# Side-chain replacements in a minibinder directed at ribosomal protein bS20

## The starting design and its pose

The starting design is a 63-residue minibinder with three helices, modelled against a largely helical surface of small ribosomal subunit protein bS20. All structures, and all judgments of whether a change strengthens, weakens or maintains binding, are computed rather than measured.

Target sequence: MANSKSALKRIRTSERNRLRNKSYKSAVRTLMKKYLQAVEEYAASPTPENKAVVDQRMSAAYSKIDKAVKRSVLHRNNGARKKARLAKALQQVASAS

Starting binder sequence: PSEAEKRRLRIAAWNETVDLFLDAQDAADEAGGDAAAEYDRFAFNEALFNRIFEEIYQRKLAQ

The predicted pose of the binder on its target:
């Protein structure tokens, strides 16, 4: 065994990165779900208050997705797809009404 | 169903489809290797996403 101290460092660094990436992915998913819930509420009751919640949660989800892409937690194409699906959820409210 | 109810069901179906793809992508990422690469191709397939969405929507309409 050439260098057990170096091997241990690599194991700890790899685990830290895995947990950080999981934390980012979990936050992105949570913010996306909160946004989608706000879109449902807005579709059921299209008030300015509900629209403001949609806008706030869209900003939060997009920001977290962009940060996850910047930190290489998500591939650029993955981030773009997530944003497109969020945007299409809201577009369906407008095209239906 | 009314147009308002159809709209609510369509949005619910879209959101459920997004949730399914988020869960599948996370599971594929956790598996790593060739499974993650296969899921990335699957997850970016707009035709498949829209087909699953339509199936979920039709199921909700039938209830």
């Amino acid at each position: 065994m050439a260098n057990s101290k170096s091997a241990l460092k690599r194991i700890r660094t790899s685990e830290r990165n895995r947990l950080r990436n999981k934390s980012y992915k979990s936050a992105v998913r949570t913010l996306m779900k909160k946004y989608l819930q706000a879109v449902e509420e807005y579709a059921a009751s299209p008030t300015p208050e509900n629209k403001a919640v949609v806008d706030q949660r869209m900003s939060a989800a997009y920001s977290k997705i962009d940060k996850a892409v910047k930190r290489s937690v998500l591939h650029r194409n993955n981030g773009a797809r997530k944003k497109a699906r969020l945007a299409k959820a809201l577009q369906q409210v407008a095209s239906a009404s | 169903p009314s147009e308002a109810e159809k709209r609510r069901l369509r949005i619910a179906a879209w959101n459920e489809t997004v949730d399914l793809f988020l869960d599948a992508q996370d599971a594929a990422d956790e598996a790593g290797g060739d499974a993650a690469a296969e899921y990335d191709r699957f997850a970016f397939n707009e035709a498949l996403f829209n087909r699953i969405f339509e199936e979920i929507y039709q199921r909700k309409l039938a209830q």

Binder helix 1 supplies most of the interface. Its Ile11, Trp14, Val18 and Leu22 lie along a largely nonpolar strip that includes target Val93, Ala89, Leu36 and Met32. Further along, binder Asp23 and Asp26 pair with target Arg29, and binder Asp29 with target Lys25. Binder helices 2 and 3 bring Ala43, Phe44, Glu46 and Phe49 to the area around target Arg81 and Arg85. Each round modifies the parent sequence, meaning the best design up to that point, and is compared with it.

## The target-facing side of helix 1

Round 1 combines p.Ala12Lys and p.Trp14Asp, and the resulting binder shows a large loss of predicted affinity. In the parent, Ala12 only grazes target Glu40, whereas Trp14 rests against target Arg85, Lys88, Ala89 and Gln92 and hydrogen-bonds to the Arg85 backbone. The variant cannot be placed reliably on the target. Exchanging the broad indole for a short carboxylate is the likelier cause, although the replacements are not tested separately.

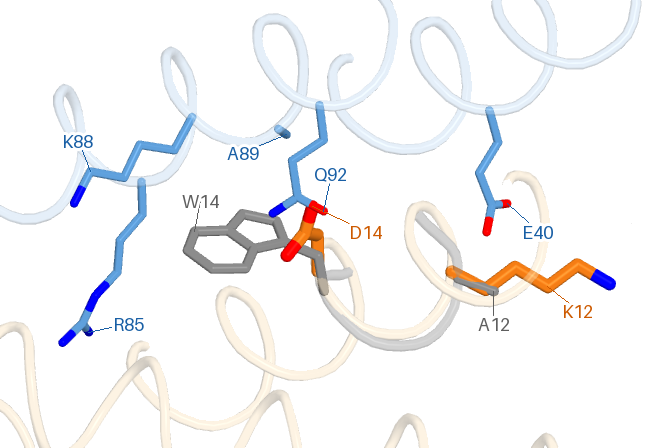
Replacements p.Ala12Lys and p.Trp14Asp are laid onto the parent pose near target Glu40, Arg85, Lys88, Ala89 and Gln92, with old side chains gray, new ones orange and target residues blue. Each close-up shows one of several predicted models, with close polar atoms joined by dashes; a bond that most other predictions lack is treated as absent in the text.

In round 2, under p.Asn15Trp, predicted affinity goes down sharply. Binder Asn15 sits against target Leu36 and hydrogen-bonds to its backbone, but with tryptophan there, no dependable binding mode emerges. A short side chain that reaches the target backbone implies a close approach, which probably leaves too little room for an indole.

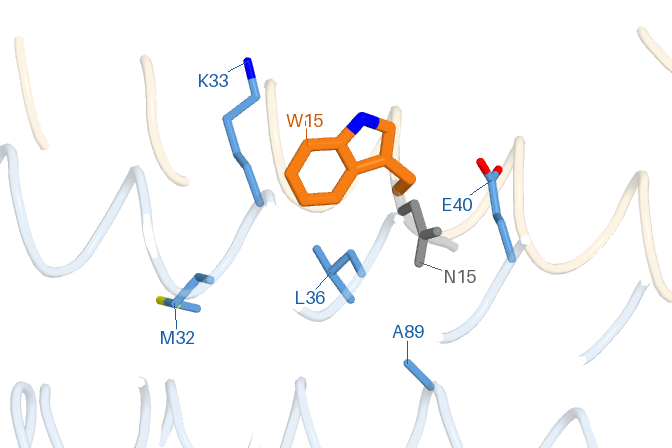
Replacement p.Asn15Trp is overlaid on the parent pose beside target Met32, Lys33, Leu36, Glu40 and Ala89.

In round 3, the pairing of p.Asp19Pro and p.Leu22Arg within helix 1 is predicted to strongly disfavor binding. Binder Asp19 has only marginal contact with target Lys33 and Leu36, while binder Leu22 nestles against target Arg29 and Met32. The variant's position on the target is uncertain. Either replacement could be responsible: proline disrupts helical hydrogen bonding, and arginine puts a positive charge at a nonpolar contact beside target Arg29.

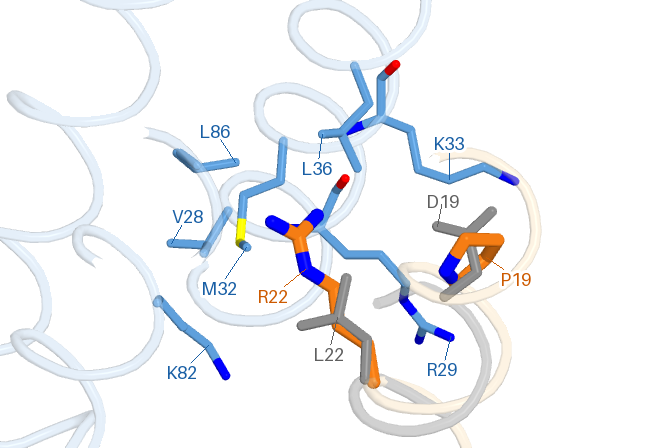
Replacements p.Asp19Pro and p.Leu22Arg are overlaid on the parent pose near target Arg29, Met32, Lys33 and Leu36.

In round 4, the binder carrying p.Trp14Lys and p.Asp19Glu shows a large loss of computed affinity in comparison to the parent sequence. No reliable complex is obtained. The change at position 19 keeps the charge of a residue that merely brushes the target, so suspicion falls on position 14, without proof. Lysine lacks the flat surface of tryptophan and may be repelled by target Arg85 and Lys88.

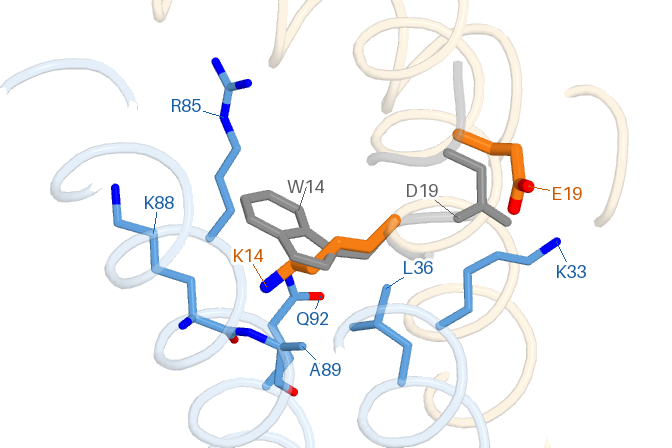
Replacements p.Trp14Lys and p.Asp19Glu are overlaid on the parent pose near target Lys33, Leu36, Arg85, Lys88 and Gln92.

In round 5, under p.Leu22Tyr and p.Gln25Tyr, expected affinity falls steeply. In the parent, Leu22 contacts target Arg29 and Met32, and Gln25 hydrogen-bonds to target Lys82. The variant has no trustworthy pose from which to read new contacts. Two bulky rings on neighboring turns may crowd the interface, but their effects cannot be separated. The starting design remains the parent sequence.

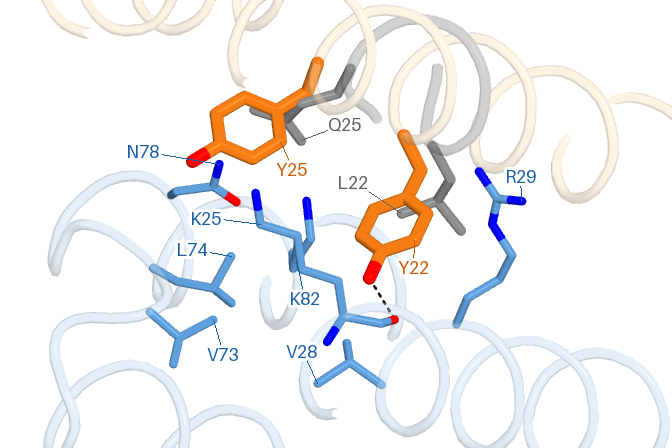
Replacements p.Leu22Tyr and p.Gln25Tyr are shown with target Lys25, Arg29, Leu74, Asn78 and Lys82.

## The basic patch around target Arg81, Lys82 and Arg85

In round 6, p.Phe44Arg within helix 2 strongly disfavors modelled binding. Binder Phe44 lies against target Asn77 and Arg81, and the arginine keeps only the Arg81 contact. A salt bridge appears elsewhere, between binder Asp19 and target Lys33, but does not compensate. A plausible explanation is repulsion between the new positive charge and this basic part of the target.

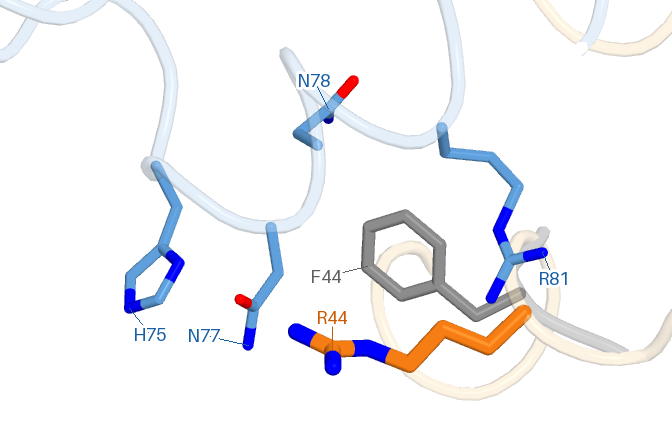
Replacement p.Phe44Arg is shown with target His75, Asn77, Asn78 and Arg81.

In round 7, the binder carrying p.Gln25Glu shows a gain in predicted affinity over the parent sequence. At this helix 1 position, the hydrogen bond to target Lys82 becomes a salt bridge, and the glutamate also hydrogen-bonds to target Asn78. Elsewhere, binder Arg10 gains a hydrogen bond to target Gln92. Glutamate retains the reach of glutamine while adding a complementary charge, which probably accounts for the gain. The replacement is carried forward.

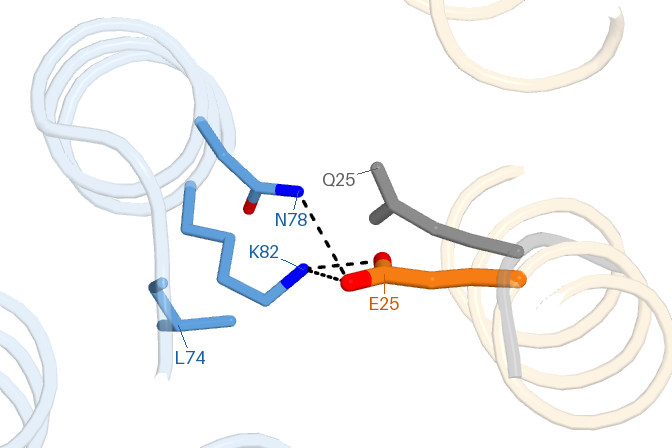
Replacement p.Gln25Glu is shown with target Leu74, Asn78 and Lys82.

In round 8, under p.Glu46Leu, computed affinity goes down markedly. Binder Glu46, in helix 3, forms salt bridges with target Arg81 and Arg85, whereas leucine scarcely reaches Arg85. The binder shifts: its Arg7 and Ile11 leave target Val93, its Trp14 meets target Leu36, and its Arg10 pairs with target Glu40. This suggests that the carboxylate helps hold the whole binder in register.

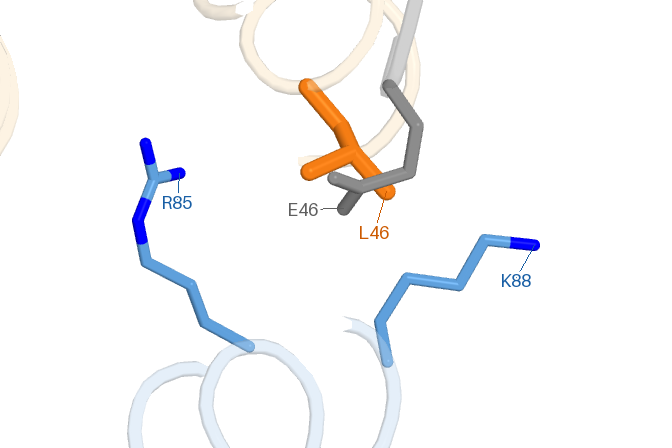
Replacement p.Glu46Leu is shown near target Arg85 and Lys88, with the parent binder laid onto the new pose.

In round 9, p.Ala43Trp within helix 2 has a roughly neutral influence on predicted binding. The hydrogen bond from the backbone of binder residue 43 to target Arg85 persists, and the indole adds packing against target Arg81, Lys82 and Arg85. Binder Leu22 and Asp23 gain contact with target Lys33, while binder Arg10 loses its bond to target Gln92. The added contacts bring no clear benefit, and the parent sequence keeps Ala43.

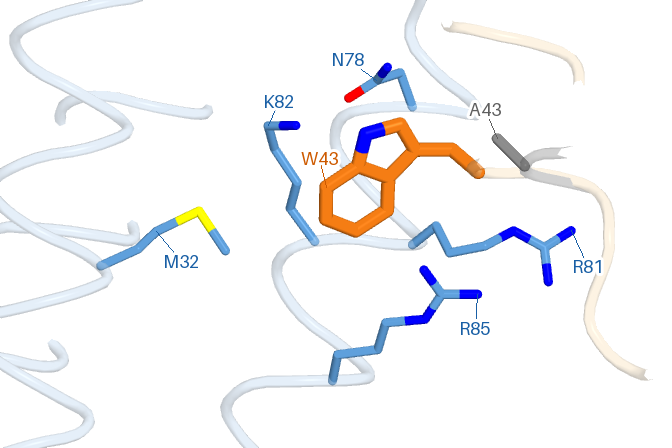
Replacement p.Ala43Trp is shown with target Met32, Asn78, Arg81, Lys82 and Arg85.

In round 10, the binder carrying p.Glu25Asn shows a large loss of modelled affinity. Asparagine still hydrogen-bonds to target Asn78, but the salt bridge to target Lys82 disappears, as does the packing of binder Asp29 against target Lys25. The bond to Asn78 thus seems insufficient alone, and the charge and length of glutamate both plausibly matter. Glu25 is retained.

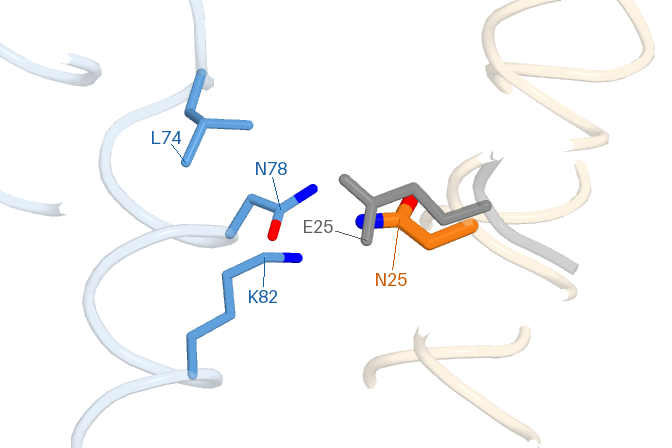
Replacement p.Glu25Asn is shown with target Leu74, Asn78 and Lys82.

In round 11, under p.Phe44Ser, predicted affinity goes up. Serine gives up the ring's packing against target Asn77 and Arg81 and only skims the latter, while binder Asp23 gains a salt bridge to target Lys33. The local contacts do not explain the improvement. The ring is apparently dispensable, which suggests that the penalty in round 6 comes from introducing arginine. Ser44 joins Glu25 in the parent sequence.

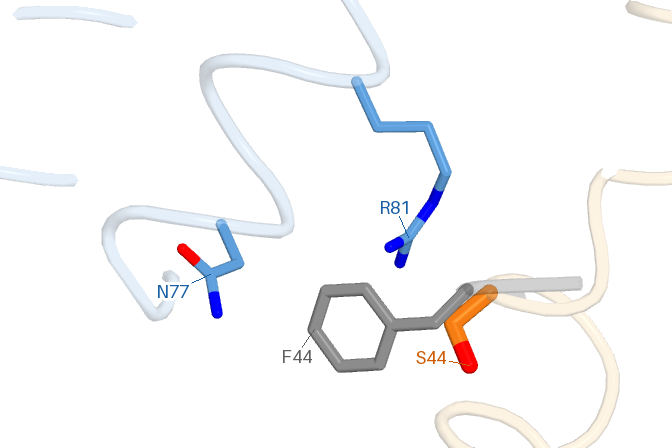
Replacement p.Phe44Ser is shown with target Asn77 and Arg81.

In round 12, p.Ala43Lys within helix 2 is predicted to disfavor binding. The backbone hydrogen bond to target Arg85 is lost, and the lysine finds no stable partner. The acidic residues of helix 1 also rearrange: binder Asp26 pairs with target Lys82, and binder Asp29 leaves target Lys25 for target Asn78, which binder Glu25 releases. Repulsion from the basic patch may push residue 43 away.

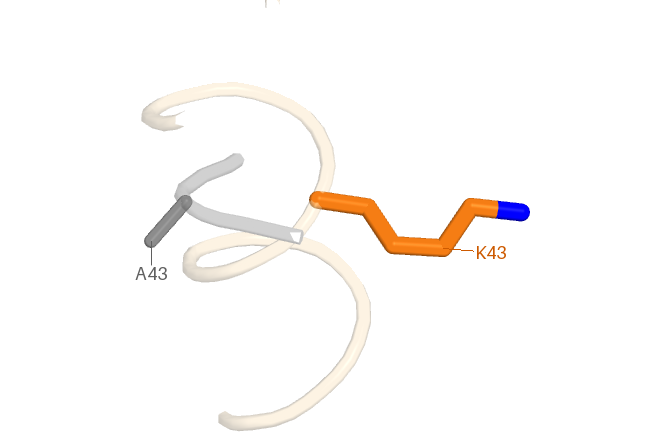
Replacement p.Ala43Lys is shown with the parent binder laid onto the new pose, with no target residue near enough to be drawn.

In round 13, the binder carrying p.Ala43Tyr shows a large loss of expected affinity relative to the parent sequence. Only a faint contact with target Arg85 remains in place of the backbone hydrogen bond. The binder moves, so that its Ile11 leaves target Gln92 and Val93 and its Trp14 loses the bond to the target Arg85 backbone. Bulk alone is an inadequate explanation, because tryptophan is tolerated in round 9, albeit in a binder that still has Phe44.

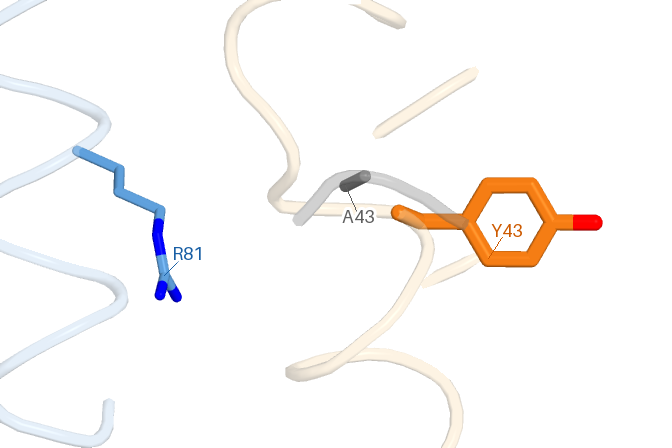
Replacement p.Ala43Tyr is shown with target Arg81.

## Helix 1 and the helix 2 contact

In round 14, under p.Asn15Thr and p.Asp26Glu, computed affinity goes up. Binder Thr15 keeps the contact with target Leu36 and the hydrogen bond to target Glu40 that Asn15 makes in the current parent, though not the bond to the Leu36 backbone. Binder Asp26 by now hardly reaches target Arg29, whereas the longer Glu26 lies against it and forms a salt bridge. Among other adjustments, binder Ile11 gains target Val39 and binder Arg10 bonds to the backbone of target Gln92. Better reach at position 26 and a compact fit at position 15 may each contribute, and both replacements are carried forward.

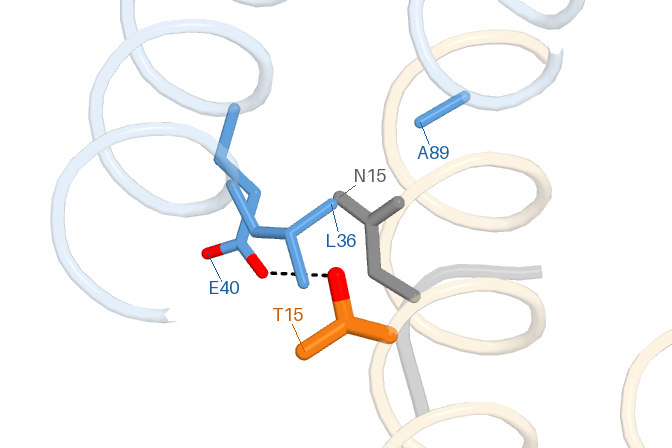
Replacement p.Asn15Thr is shown with target Leu36, Glu40 and Ala89.

In round 15, p.Ala43Gln within helix 2 disfavors modelled binding. In this parent, Ala43 rests against target Arg81 as well as bonding to target Arg85 through its backbone. Glutamine preserves only the bond. Binder Ile11 also trades target Val39 and Ala89 for Gln92, so the cost may partly reflect a poorer seating of helix 1.

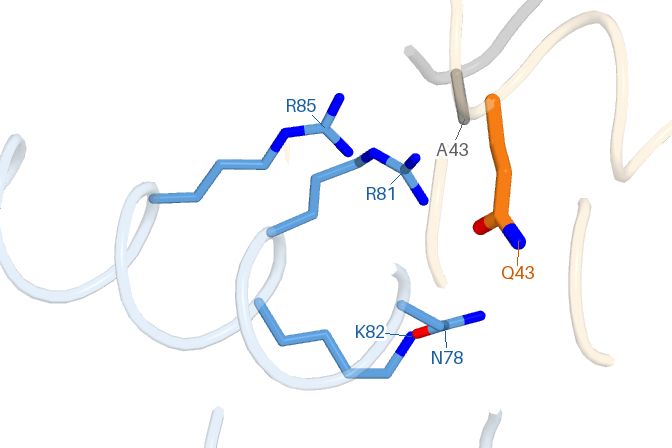
Replacement p.Ala43Gln is shown with target Asn78, Arg81, Lys82 and Arg85.

In round 16, the binder carrying p.Trp14Arg shows a large loss of predicted affinity. Arginine still lies along target Lys88, Ala89 and Gln92 and adds a hydrogen bond to Gln92, but the bond to the target Arg85 backbone is gone. Binder Ile11 also loses target Ala89. This replacement isolates position 14 and, in agreement with rounds 1 and 4, suggests that the site prefers the rigid, uncharged indole to a charged side chain.

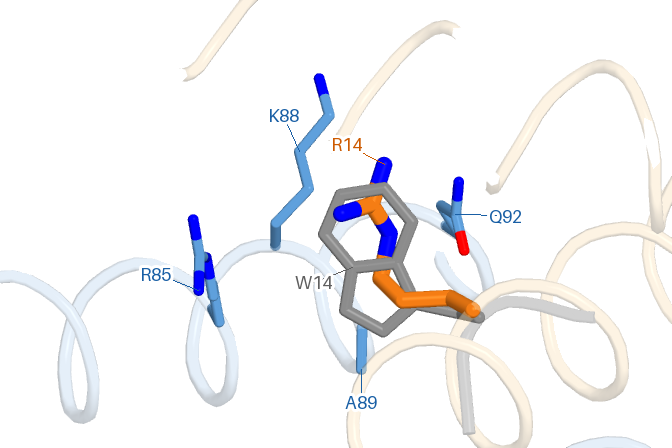
Replacement p.Trp14Arg is shown with target Arg85, Lys88, Ala89 and Gln92.

In round 17, under p.Ala43Glu, expected affinity goes down. Glutamate keeps the contacts of alanine and adds a salt bridge to target Arg81. However, binder Asp40 loses its own bridge to that arginine, and binder Asp19 loses its bridge to target Arg29. The new carboxylate may simply compete for a partner that is already engaged. Ala43 stays.

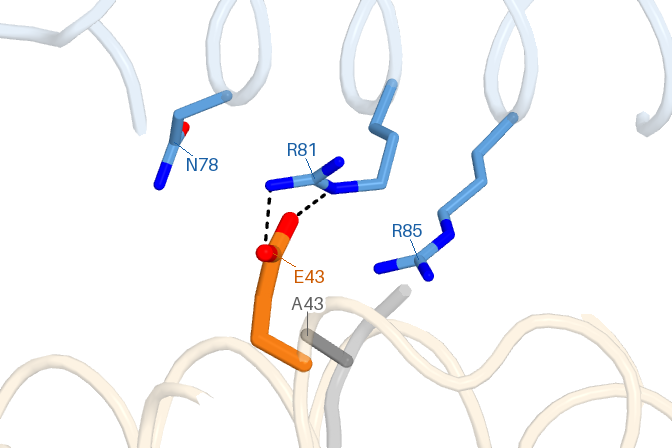
Replacement p.Ala43Glu is shown with target Asn78, Arg81 and Arg85.

## The interface as a whole

The best design of the series is that of round 14, which carries p.Asn15Thr, p.Gln25Glu, p.Asp26Glu and p.Phe44Ser. Its predicted binding is far better than that of the starting design, and its interface is modelled with confidence.

Final binder sequence: PSEAEKRRLRIAAWTETVDLFLDAEEAADEAGGDAAAEYDRFASNEALFNRIFEEIYQRKLAQ

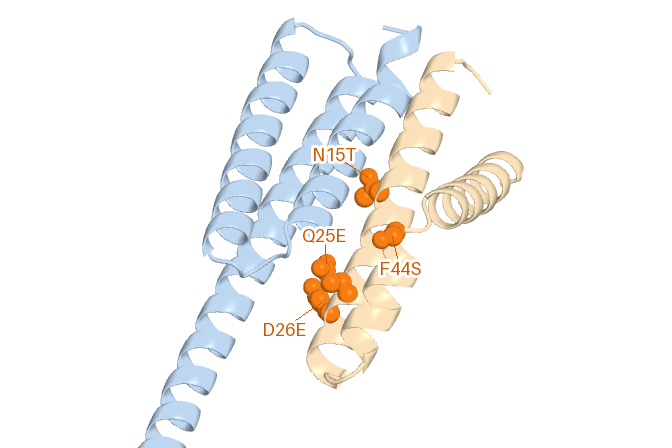
The whole final complex is shown with the target in pale blue, the binder in pale orange and the side chains that differ from the start as orange spheres.

The predictions favor a binder helix that lays Ile11, Val18 and Leu22 along the target's nonpolar strip, with tryptophan at position 14 supplying both packing and a hydrogen bond to the target Arg85 backbone. Binder position 15 suits a compact polar residue. Around this core, they favor acidic side chains that reach the target's basic residues: binder Glu25 for target Lys82, binder Glu46 for target Arg85 and, on the evidence of a paired replacement, binder Glu26 for target Arg29. In helix 2, the small Ala43 and Ser44 are preferred, with tryptophan at position 43 merely matching alanine.

The predictions argue against charged residues at binder position 14, tryptophan at 15, asparagine at 25, leucine at 46, positive charge at 43 or 44, and tyrosine, glutamine or glutamate at 43. Proline at 19, arginine or tyrosine at 22 and tyrosine at 25 are also suspect, although each is tested only in combination. An added contact does not by itself improve predicted binding, and it has to be weighed against what changes across the rest of the interface.